The target, a DNA primase from Alphaproteobacteria (possibly one domain of it): MTQSCASTLTRSLLGPDIFGAVNAAALPRLETLCRTWAPGGVTRGAEYLALNPTRNDRSIGSFCVNLRTGRWADFATGDAGGDPIALYAYLHGLKQIDAARRLALELGVAT

The starting binder, an antibody Fv: VH: QVQLVQSGAEVKKPGSSVKVSCKASGGTFEYGTMHWVRQAPGQGLEYLGYIAPWSDKANYNEKFKGRVTITADKSTSTAYMELSSLRSEDTAVYYCARTSGSAGFEALQYWGQGTMVTVSS VL: DVVMTQSPLSLPVTLGQPASISCRSSQSLLRGGGMTNLYWFQQRPGQSPRRLIYKASNRDSGVPDRFSGSGSGTDFTLKISRVEAEDVGVYYCMQSVQLPYTFGQGTKLEIK

This is the structural model for those sequences.
């Protein structure tokens, strides 16, 4: 099984799938990234809970990121997304492709 | 391309309940949120609430809290809205709406065809 | 709740002429990251709503370029540069800054 694919990251870099490669690189570092993007949060199990920096959020509880899957939501607003690229796009007001490119640079992912 | 297909029209008596289904195809059901909006005949749009299927967490417009329940079944890619203690003013077309893909903050991109619920004695 | 106020509520227009619909919110719709959580929907007679504009100024795929959205803060405008017969319907603005999401009253566009 492992001999048919050099690594998950290598497979993710194939062709136009920058999204797969960047999301795969982000997941193992996601807690550190979240503490940079939305500082002052707490980790409970696999979830990072923080103030949502895109609004005047004053209490931790509604904005959460699942550190294993990269899925995230703000249950006070209904905002949500399925991966770290979507989270980065959300926090920085970017289109998804622009978020993917910037996050690739931050993570050292070849594009 | 996301398609949302809702259950058929219903006629209900006051005091009863109705459960409307919304089956999604295309896109990734569990990554976005599913929202419910209604429209009384000749009136504007009124928001009911939503569910995030991957967490099973729902949130409701306070106006309907206690009467509305929103659920999801990931195995069938179907969301449900149940409204209890029906009154004549609950007569409306009920819509489900969602986004496709991972950018769930772009709300209400795709809409179901609507389900007419008529409450009369 | 955020109150969304549209004007006009009735908008008769001549084919080929421009149309403009105003939407005002009771509080700022600006979020961090430069996002403005304002949306425009079109509802043709007998149909479900269709999203036209997301985040104040971005056209959805398949929406003709004669539709444009603008504004910031609390004041927003939907413009149709040249009204066509298929544009008949009711137009709604919506905010998603906070729950519950709220809509304007609707603007009924009709051909004179």
């Amino acid at each position: 099984m492992t001999q048919s694919c050099a690594s998950t990251l290598t497979r993710s870099l194939l062709g136009p799938d920058i999204f797969g490669a960047v999301n795969a690189a982000a997941l193992p570092r996601l807690e550190t990234l979240c503490r940079t993007w939305a500082p002052g949060g707490v980790t409970r199990g696999a979830e990072y809970l923080a103030l949502n920096p895109t609004r005047n959020d004053r209490s931790i509880g509604s904005f959460c990121v699942n550190l294993r899957t990269g899925r995230w939501a703000d249950f006070a607003t209904g905002d949500a997304g399925g991966d770290p690229i979507a989270l980065y796009a959300y926090l920085h007001g970017l289109k998804q492709i622009d978020a993917a490119r910037r996050l690739a640079l931050e993570l050292g992912v070849a594009t | 391309q996301v398609q949302l297909v809702q259950s058929g029209a219903e006629v209900k008596k006051p005091g009863s309940s109705v459960k409307v289904s919304c089956k999604a195809s295309g896109g990734t059901f569990e990554y976005g949120t599913m929202h419910w909006v209604r429209q009384a005949p000749g009136q504007g749009l009124e928001y009911l609430g939503y569910i995030a299927p991957w967490s099973d967490k729902a949130n409701y417009n306070e106006k309907f809290k206690g009467r509305v329940t929103i659920t999801a079944d990931k195995s069938t890619s179907t969301a449900y809205m149940e409204l209890s203690s029906l009154r004549s003013e609950d007569t409306a077309v009920y819509y489900c709406a969602r986004t496709s893909g991972s950018a769930g903050f772009e709300a209400l991109q795709y809409w179901g065809q609507g389900t007419m619920v008529t409450v009369s004695s | 709740d955020v109150v969304m106020t549209q004007s006009p509520l009735s908008l008769p227009v001549t084919l080929g002429q421009p149309a403009s619909i105003s939407c005002r919110s009771s509080q700022s719709l600006l979020r961090g990251g430069g996002m403005t959580n304002l949306y425009w929907f079109q509802q043709r007679p007998g149909q479900s709503p269709r999203r036209l504009i997301y985040k104040a100024s971005n056209r959805d795929s398949g929406v003709p370029d004669r539709f444009s959205g603008s504004g910031s803060g609390t004041d927003f405008t939907l413009k149709i540069s040249r009204v066509e017969a298929e544009d008949v319907g009711v137009y709604y603005c919506m905010q998603s800054v906070q729950l519950p999401y709220t809509f304007g009253q609707g603007t009924k566009l009709e051909i004179k």

The site centres on the target's Arg71 to Gly82, a stretch of strands and loops, flanked by Thr54 in a loop and Tyr90 in a helix. Binder residues are marked HC (heavy chain) or LC (light chain), and unmarked residues are the target's. Numbering is sequential along each chain. All structures and binding effects here are computed, and would need confirming by experiment.

## Trial 1

Is HC p.Tyr31Trp + HC p.Lys57Val + LC p.Gly32Leu predicted to weaken binding? Yes, greatly, so the start remains the working design.

Originally, HC Tyr31 rests against Arg71 and Gly82, HC Lys57 lies against Phe75, and LC Gly32 shares a backbone hydrogen bond with Thr54. The variant cannot be placed reliably on the target, so its contacts offer no explanation.

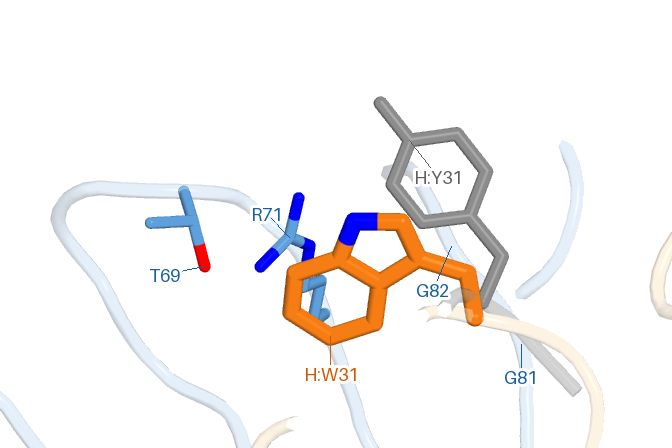
HC p.Tyr31Trp overlaid on the working design's pose near Arg71 and Gly82, with the old side chain gray, the new one orange and target residues blue. Dashes in these pictures mark polar contacts in a single prediction; the text goes by what most predictions agree on, which may be fewer bonds.

## Trial 2

Should we class HC p.Phe105Arg + LC p.Arg31Tyr + LC p.Asn37Tyr as enhancing, reducing or neutral for predicted affinity? Strongly reducing.

HC Phe105 lies against Trp72, Asp79 and Tyr90. LC Arg31 hydrogen-bonds to Thr54 and Tyr90 and forms a salt bridge with Asp79, which LC Asn37 only grazes. Replacing two well-connected residues is plausibly costly, but there is no dependable new pose to inspect.

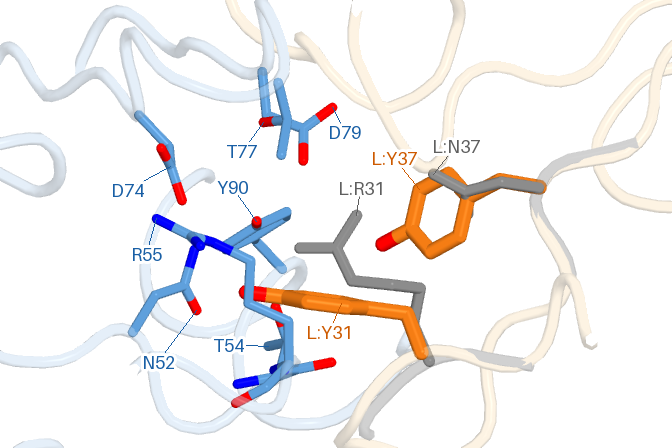
LC p.Arg31Tyr + LC p.Asn37Tyr overlaid on the working design's pose near Thr54, Asp79 and Tyr90.

## Trial 3

Where does HC p.Tyr31Phe stand against the working design in predicted binding? Behind it.

The ring beside Arg71 and Gly82 loses only its hydroxyl. This suggests that a polar group is useful here, although the variant's pose is too uncertain to show why.

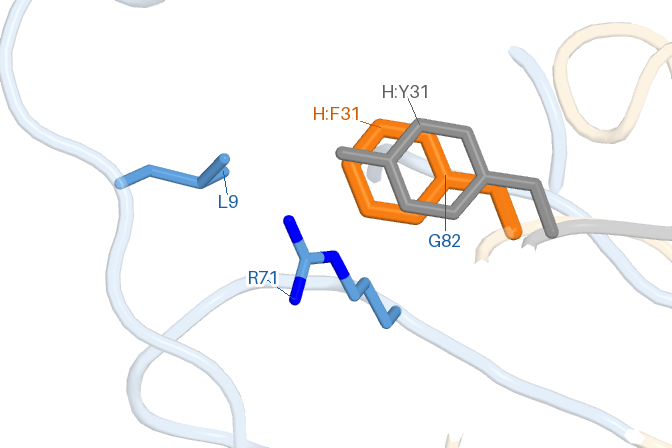
HC p.Tyr31Phe with Leu9, Arg71 and Gly82.

## Trial 4

Might HC p.Tyr31Asp + HC p.Ser102His + LC p.Met35Asn be expected to bind more poorly? No, it should bind better, and it becomes the working design.

HC Asp31 trades ring packing for a salt bridge with the positively charged Arg71. HC His102, where serine made only glancing contact, hydrogen-bonds to Asp83 and, through its backbone, to Gln96. LC Asn35 gives up methionine's packing against Thr54 and Tyr90. Nearby, the HC Glu30 backbone gains a bond to Arg71. The new polar contacts probably outweigh the lost packing, though no replacement can be credited alone.

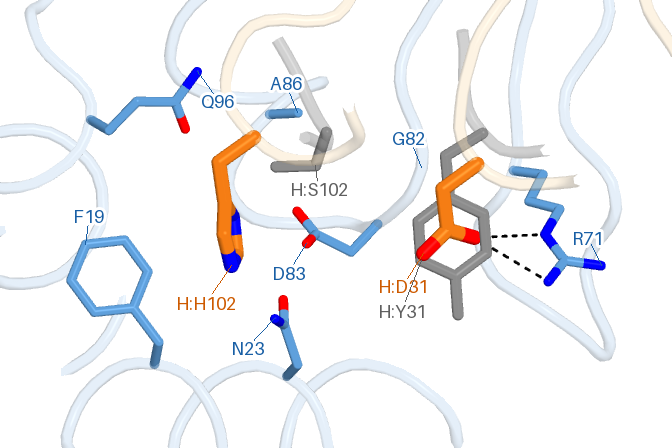
HC p.Tyr31Asp + HC p.Ser102His with Arg71, Asp83 and Gln96.

## Trial 5

Does HC p.Thr33Ala + HC p.Gly101Ser + HC p.Phe105Asp make a weaker binder? Yes, the prediction is weaker, and we set it aside.

HC Phe105 sits among Trp72, Ala86, Ala89 and Tyr90, whereas aspartate keeps only Tyr90. Backbone hydrogen bonds from HC 105 to Ala80 and HC 101 to Gly82 also vanish, while HC 33 makes faint contact either way. These losses appear to go uncompensated.

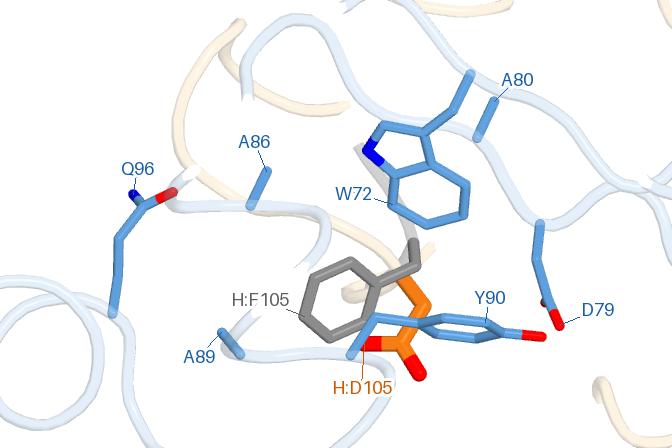
HC p.Phe105Asp with Trp72, Ala86, Ala89 and Tyr90.

## Trial 6

Does HC p.Glu30Thr + HC p.Gly101Met + HC p.Gly104Ser enhance, reduce or preserve computed affinity? It reduces it sharply.

HC Thr30 loses glutamate's salt bridge with Arg71. HC Met101 meets Arg71 and Trp72 instead of bonding to Gly82, and HC Ser104 loses even glycine's light contact. The binder shifts, and the bond from HC His102 to Asp83 breaks. Lost charge, added bulk or both could be responsible.

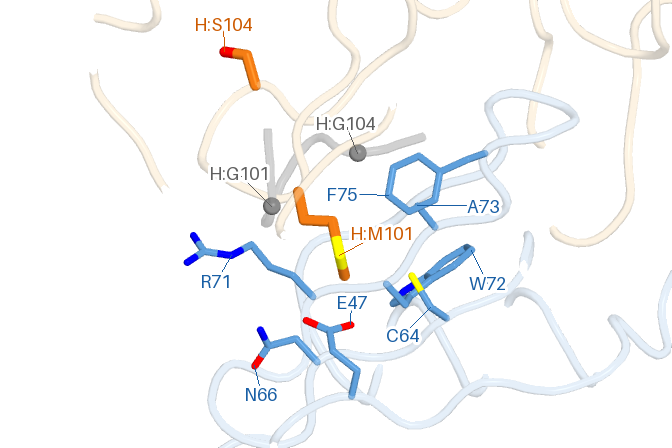
HC p.Gly101Met + HC p.Gly104Ser near Arg71 and Trp72, with the old binder overlaid on the new pose.

## Trial 7

Where would you place HC p.His102Ser + HC p.Phe105Glu + LC p.Gly33Asn relative to the working design? Ahead in predicted binding, so all three replacements are carried forward.

LC Asn33 reaches where glycine cannot, nestling against Thr54 and Gly93 and hydrogen-bonding to the Tyr90 backbone. Meanwhile, HC Ser102 drops the Asp83 bond, and HC Glu105 retains only Tyr90 of phenylalanine's partners. The light-chain gain may pay for these losses, but it is not tested separately. Evidently, a design can advance without a ring at HC 105.

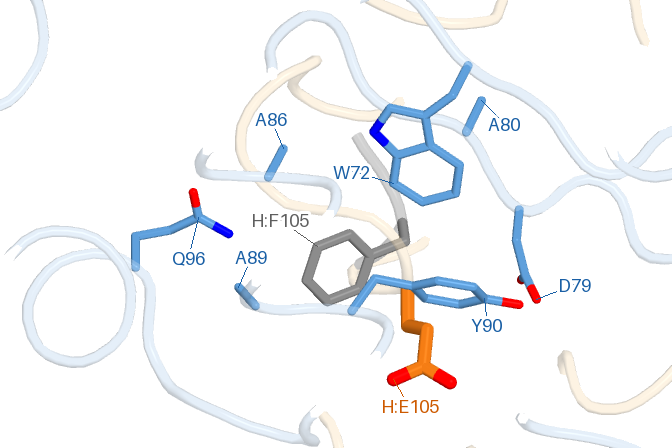
HC p.Phe105Glu with Trp72, Ala86 and Tyr90.

## Trial 8

Should we expect poorer binding from HC p.Trp54Phe + LC p.Arg31Ser + LC p.Asn35Met? Yes, poorer binding is expected.

HC Phe54 still covers Arg71 and Ala73, and LC Met35 makes firmer contact with Gly93. The short, neutral LC Ser31, however, loses the Asp79 salt bridge and the bonds to Thr54 and Tyr90, making it the likeliest cause. HC Glu30 also loses its salt bridge.

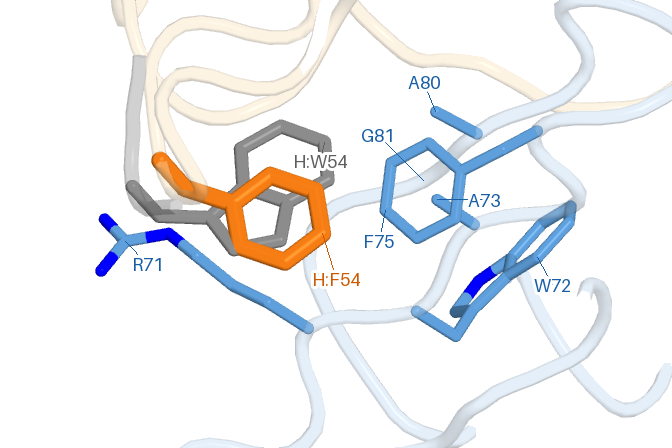
HC p.Trp54Phe with Arg71, Trp72 and Ala73.

## Trial 9

Does LC p.Asn35Glu + LC p.Leu99Gln + LC p.Tyr101Thr weaken modelled binding? Yes, by a wide margin.

In the working design, LC Leu99 covers Ala76 and Thr77, LC Tyr101 bonds to the Thr77 backbone, and LC Asn35 brushes Gly93. Threonine may be too short to keep that bond, but without a trustworthy pose this remains conjecture.

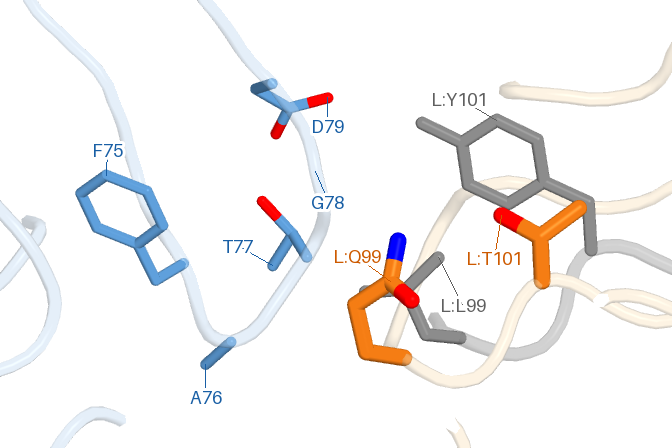
LC p.Leu99Gln + LC p.Tyr101Thr with Ala76 and Thr77.

## Trial 10

Is HC p.Ala52Ile enhancing, reducing or neutral for predicted affinity? Strongly enhancing, and it joins the working design.

Alanine reaches only Phe75, while the larger, branched isoleucine contacts Ala73, Phe75, Gly78 and Ala80. It apparently fills spare room over a nonpolar patch. Despite a few packing losses elsewhere, its neighbours gain too: HC Thr33 now hydrogen-bonds to the Gly78 backbone, and HC Trp54 meets Trp72 and Phe75.

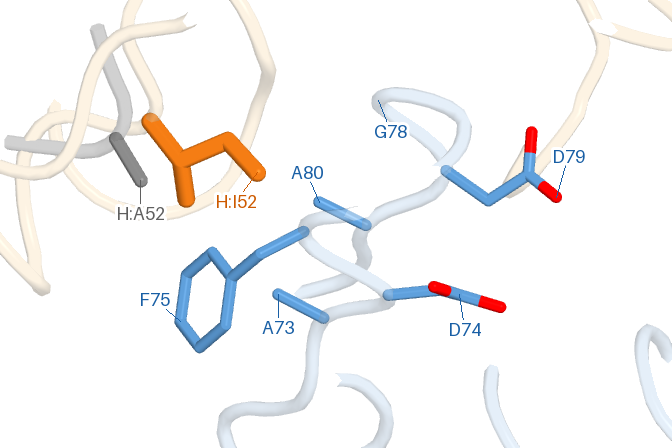
HC p.Ala52Ile with Ala73, Phe75, Gly78 and Ala80.

## Trial 11

How does LC p.Val97Asn compare with the working design? About level in predicted binding, so valine stays.

Both side chains merely skim Thr77. With so little contact, the change from nonpolar to polar seems to matter little.

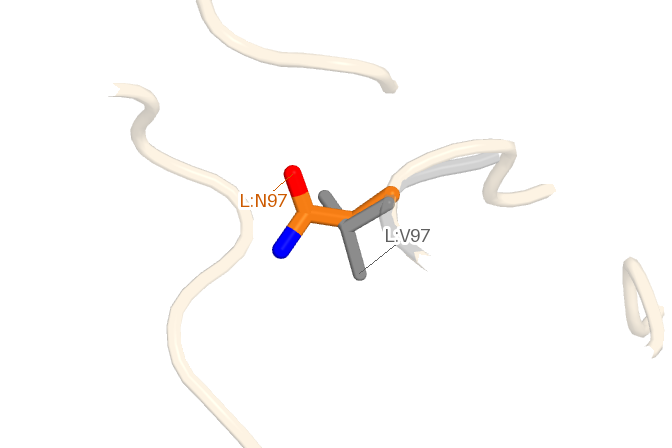
LC p.Val97Asn, with no target residue near enough to draw.

## Trial 12

Might HC p.Thr33Ala + HC p.Ser55Met + HC p.Gly101Met bind more poorly? Yes, that is the prediction.

HC Ala33 has no hydroxyl to offer Gly78, and HC Met55 loses serine's contact with Phe75. HC Met101 reaches Gln96, and HC Tyr50 and HC Asn59 settle against Phe75, but these gains seem insufficient.

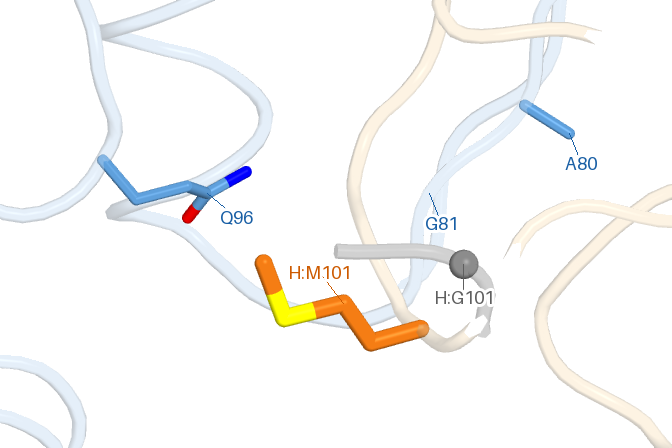
HC p.Gly101Met with Ala80, Gly81 and Gln96.

## Trial 13

Does HC p.Tyr50Phe + HC p.Trp54Phe + LC p.Asn33Ser weaken the binder? No, predicted binding is about unchanged, and the working design stands.

The replacements remove hydrogen bonds to the backbones of Phe75, Trp72 and Tyr90, respectively. Yet HC Phe50 spreads over Phe75, Thr77 and Gly78, HC Phe54 still covers Arg71 to Ala73, and LC Ser33 keeps Thr54. Packing may compensate, and an interface hydrogen bond often gains little over one to water.

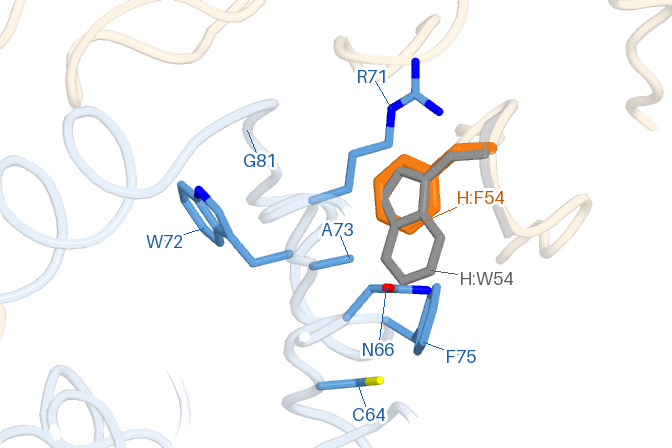
HC p.Trp54Phe with Arg71, Trp72, Ala73 and Phe75.

## Trial 14

How would you classify HC p.Thr33Met: enhancing, reducing or neutral? It greatly reduces predicted affinity.

Methionine lies against Gly78 and Ala80 but cannot donate threonine's hydrogen bond. HC Ile52 also loses Ala73, Gly78 and Ala80, suggesting that the two bulky side chains compete for one space.

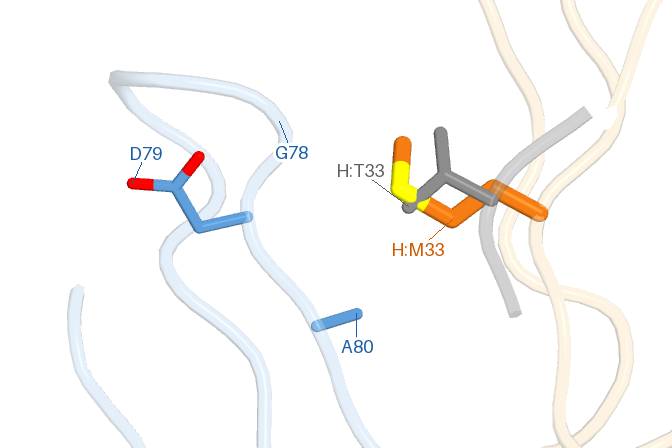
HC p.Thr33Met with Gly78, Asp79 and Ala80.

## Trial 15

Where does HC p.Glu30Asp + HC p.Thr33Ala + LC p.Arg31Thr stand in computed binding? Behind the working design.

HC Asp30 preserves the salt bridge with Arg71. The cost more probably lies with HC Ala33, which loses the Gly78 bond, and LC Thr31, which reduces arginine's polar network to a faint touch on Thr54.

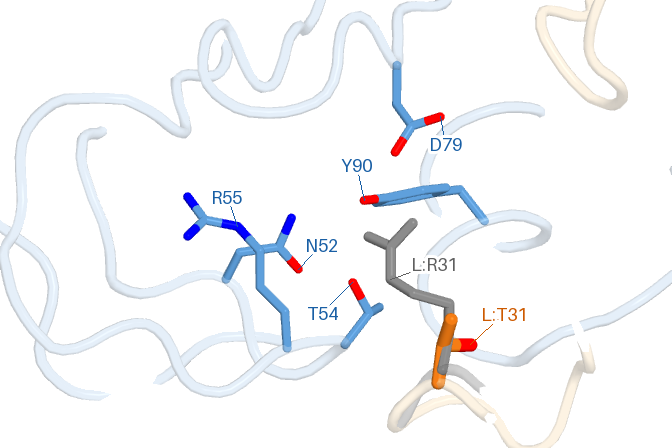
LC p.Arg31Thr with Thr54, Asp79 and Tyr90.

## Trial 16

Would you expect LC p.Arg31Phe to bind more poorly? Yes, it is predicted to.

The ring rests against Thr54 and Tyr90 and removes a positive charge close to Arg55, but it supplies neither arginine's hydrogen bonds nor its salt bridge with Asp79. HC Ile52 and HC Trp54 lose some packing as well. This lone replacement suggests that arginine's polar contacts are worth the nearby repulsion.

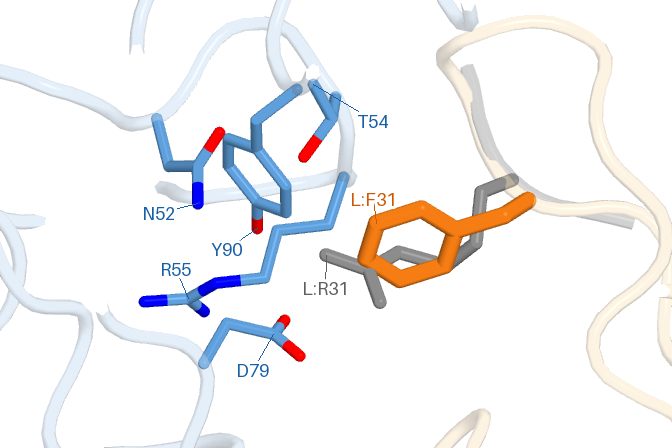
LC p.Arg31Phe with Thr54, Arg55, Asp79 and Tyr90.

## Trial 17

Is HC p.Gly101Ile + HC p.Gly104Asp + LC p.Tyr101Phe modelled as a weaker binder? Yes, weaker.

Where the glycines made little contact, HC Ile101 bonds to Gln96 through its backbone, and HC Asp104 engages Lys95 and the Gln96 backbone. LC Phe101 loses the hydroxyl's bond to Thr77. That loss, or reduced loop flexibility, might outweigh the gains, but the contacts do not settle it.

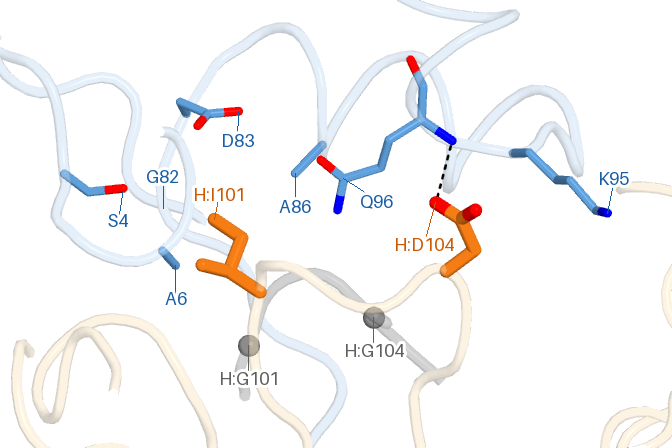
HC p.Gly101Ile + HC p.Gly104Asp with Gly82, Lys95 and Gln96.

## What the target wants

The best design overall comes from trial 10 and is predicted to bind far better than the start, with a confidently modelled interface. It carries HC p.Tyr31Asp + HC p.Ala52Ile + HC p.Phe105Glu + LC p.Gly33Asn + LC p.Met35Asn.

Its sequence: VH: QVQLVQSGAEVKKPGSSVKVSCKASGGTFEDGTMHWVRQAPGQGLEYLGYIIPWSDKANYNEKFKGRVTITADKSTSTAYMELSSLRSEDTAVYYCARTSGSAGEEALQYWGQGTMVTVSS VL: DVVMTQSPLSLPVTLGQPASISCRSSQSLLRGNGNTNLYWFQQRPGQSPRRLIYKASNRDSGVPDRFSGSGSGTDFTLKISRVEAEDVGVYYCMQSVQLPYTFGQGTKLEIK

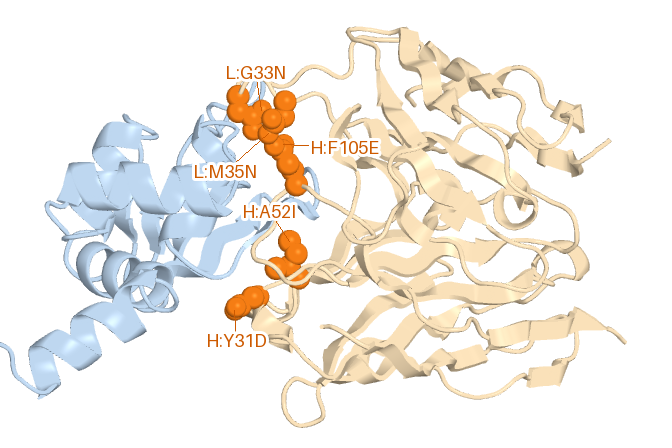
The final complex, with the target pale blue, the binder pale orange and side chains that differ from the start as orange spheres.

What, then, do the predictions favor? Most clearly, they favor a branched hydrophobic side chain at HC 52 over Ala73, Phe75, Gly78 and Ala80, a small hydrogen-bonding threonine beside it at HC 33, and arginine at LC 31 to link Thr54, Asp79 and Tyr90.

With less certainty, because the replacements come in groups, they favor acidic residues at HC 30 and HC 31 facing Arg71, a small polar residue at LC 33, and tyrosine at LC 101 for the Thr77 backbone. Aromatic rings at HC 50 and HC 54 cover the central stretch, and phenylalanine appears tolerated at both.

The predictions argue against crowding HC 33 with methionine, exchanging LC Arg31 for a ring or a short side chain, and placing a nonpolar ring at HC 31. Every variant that replaces HC Gly101 or HC Gly104 also falls behind, though always alongside other changes, so those glycines are the safer choice.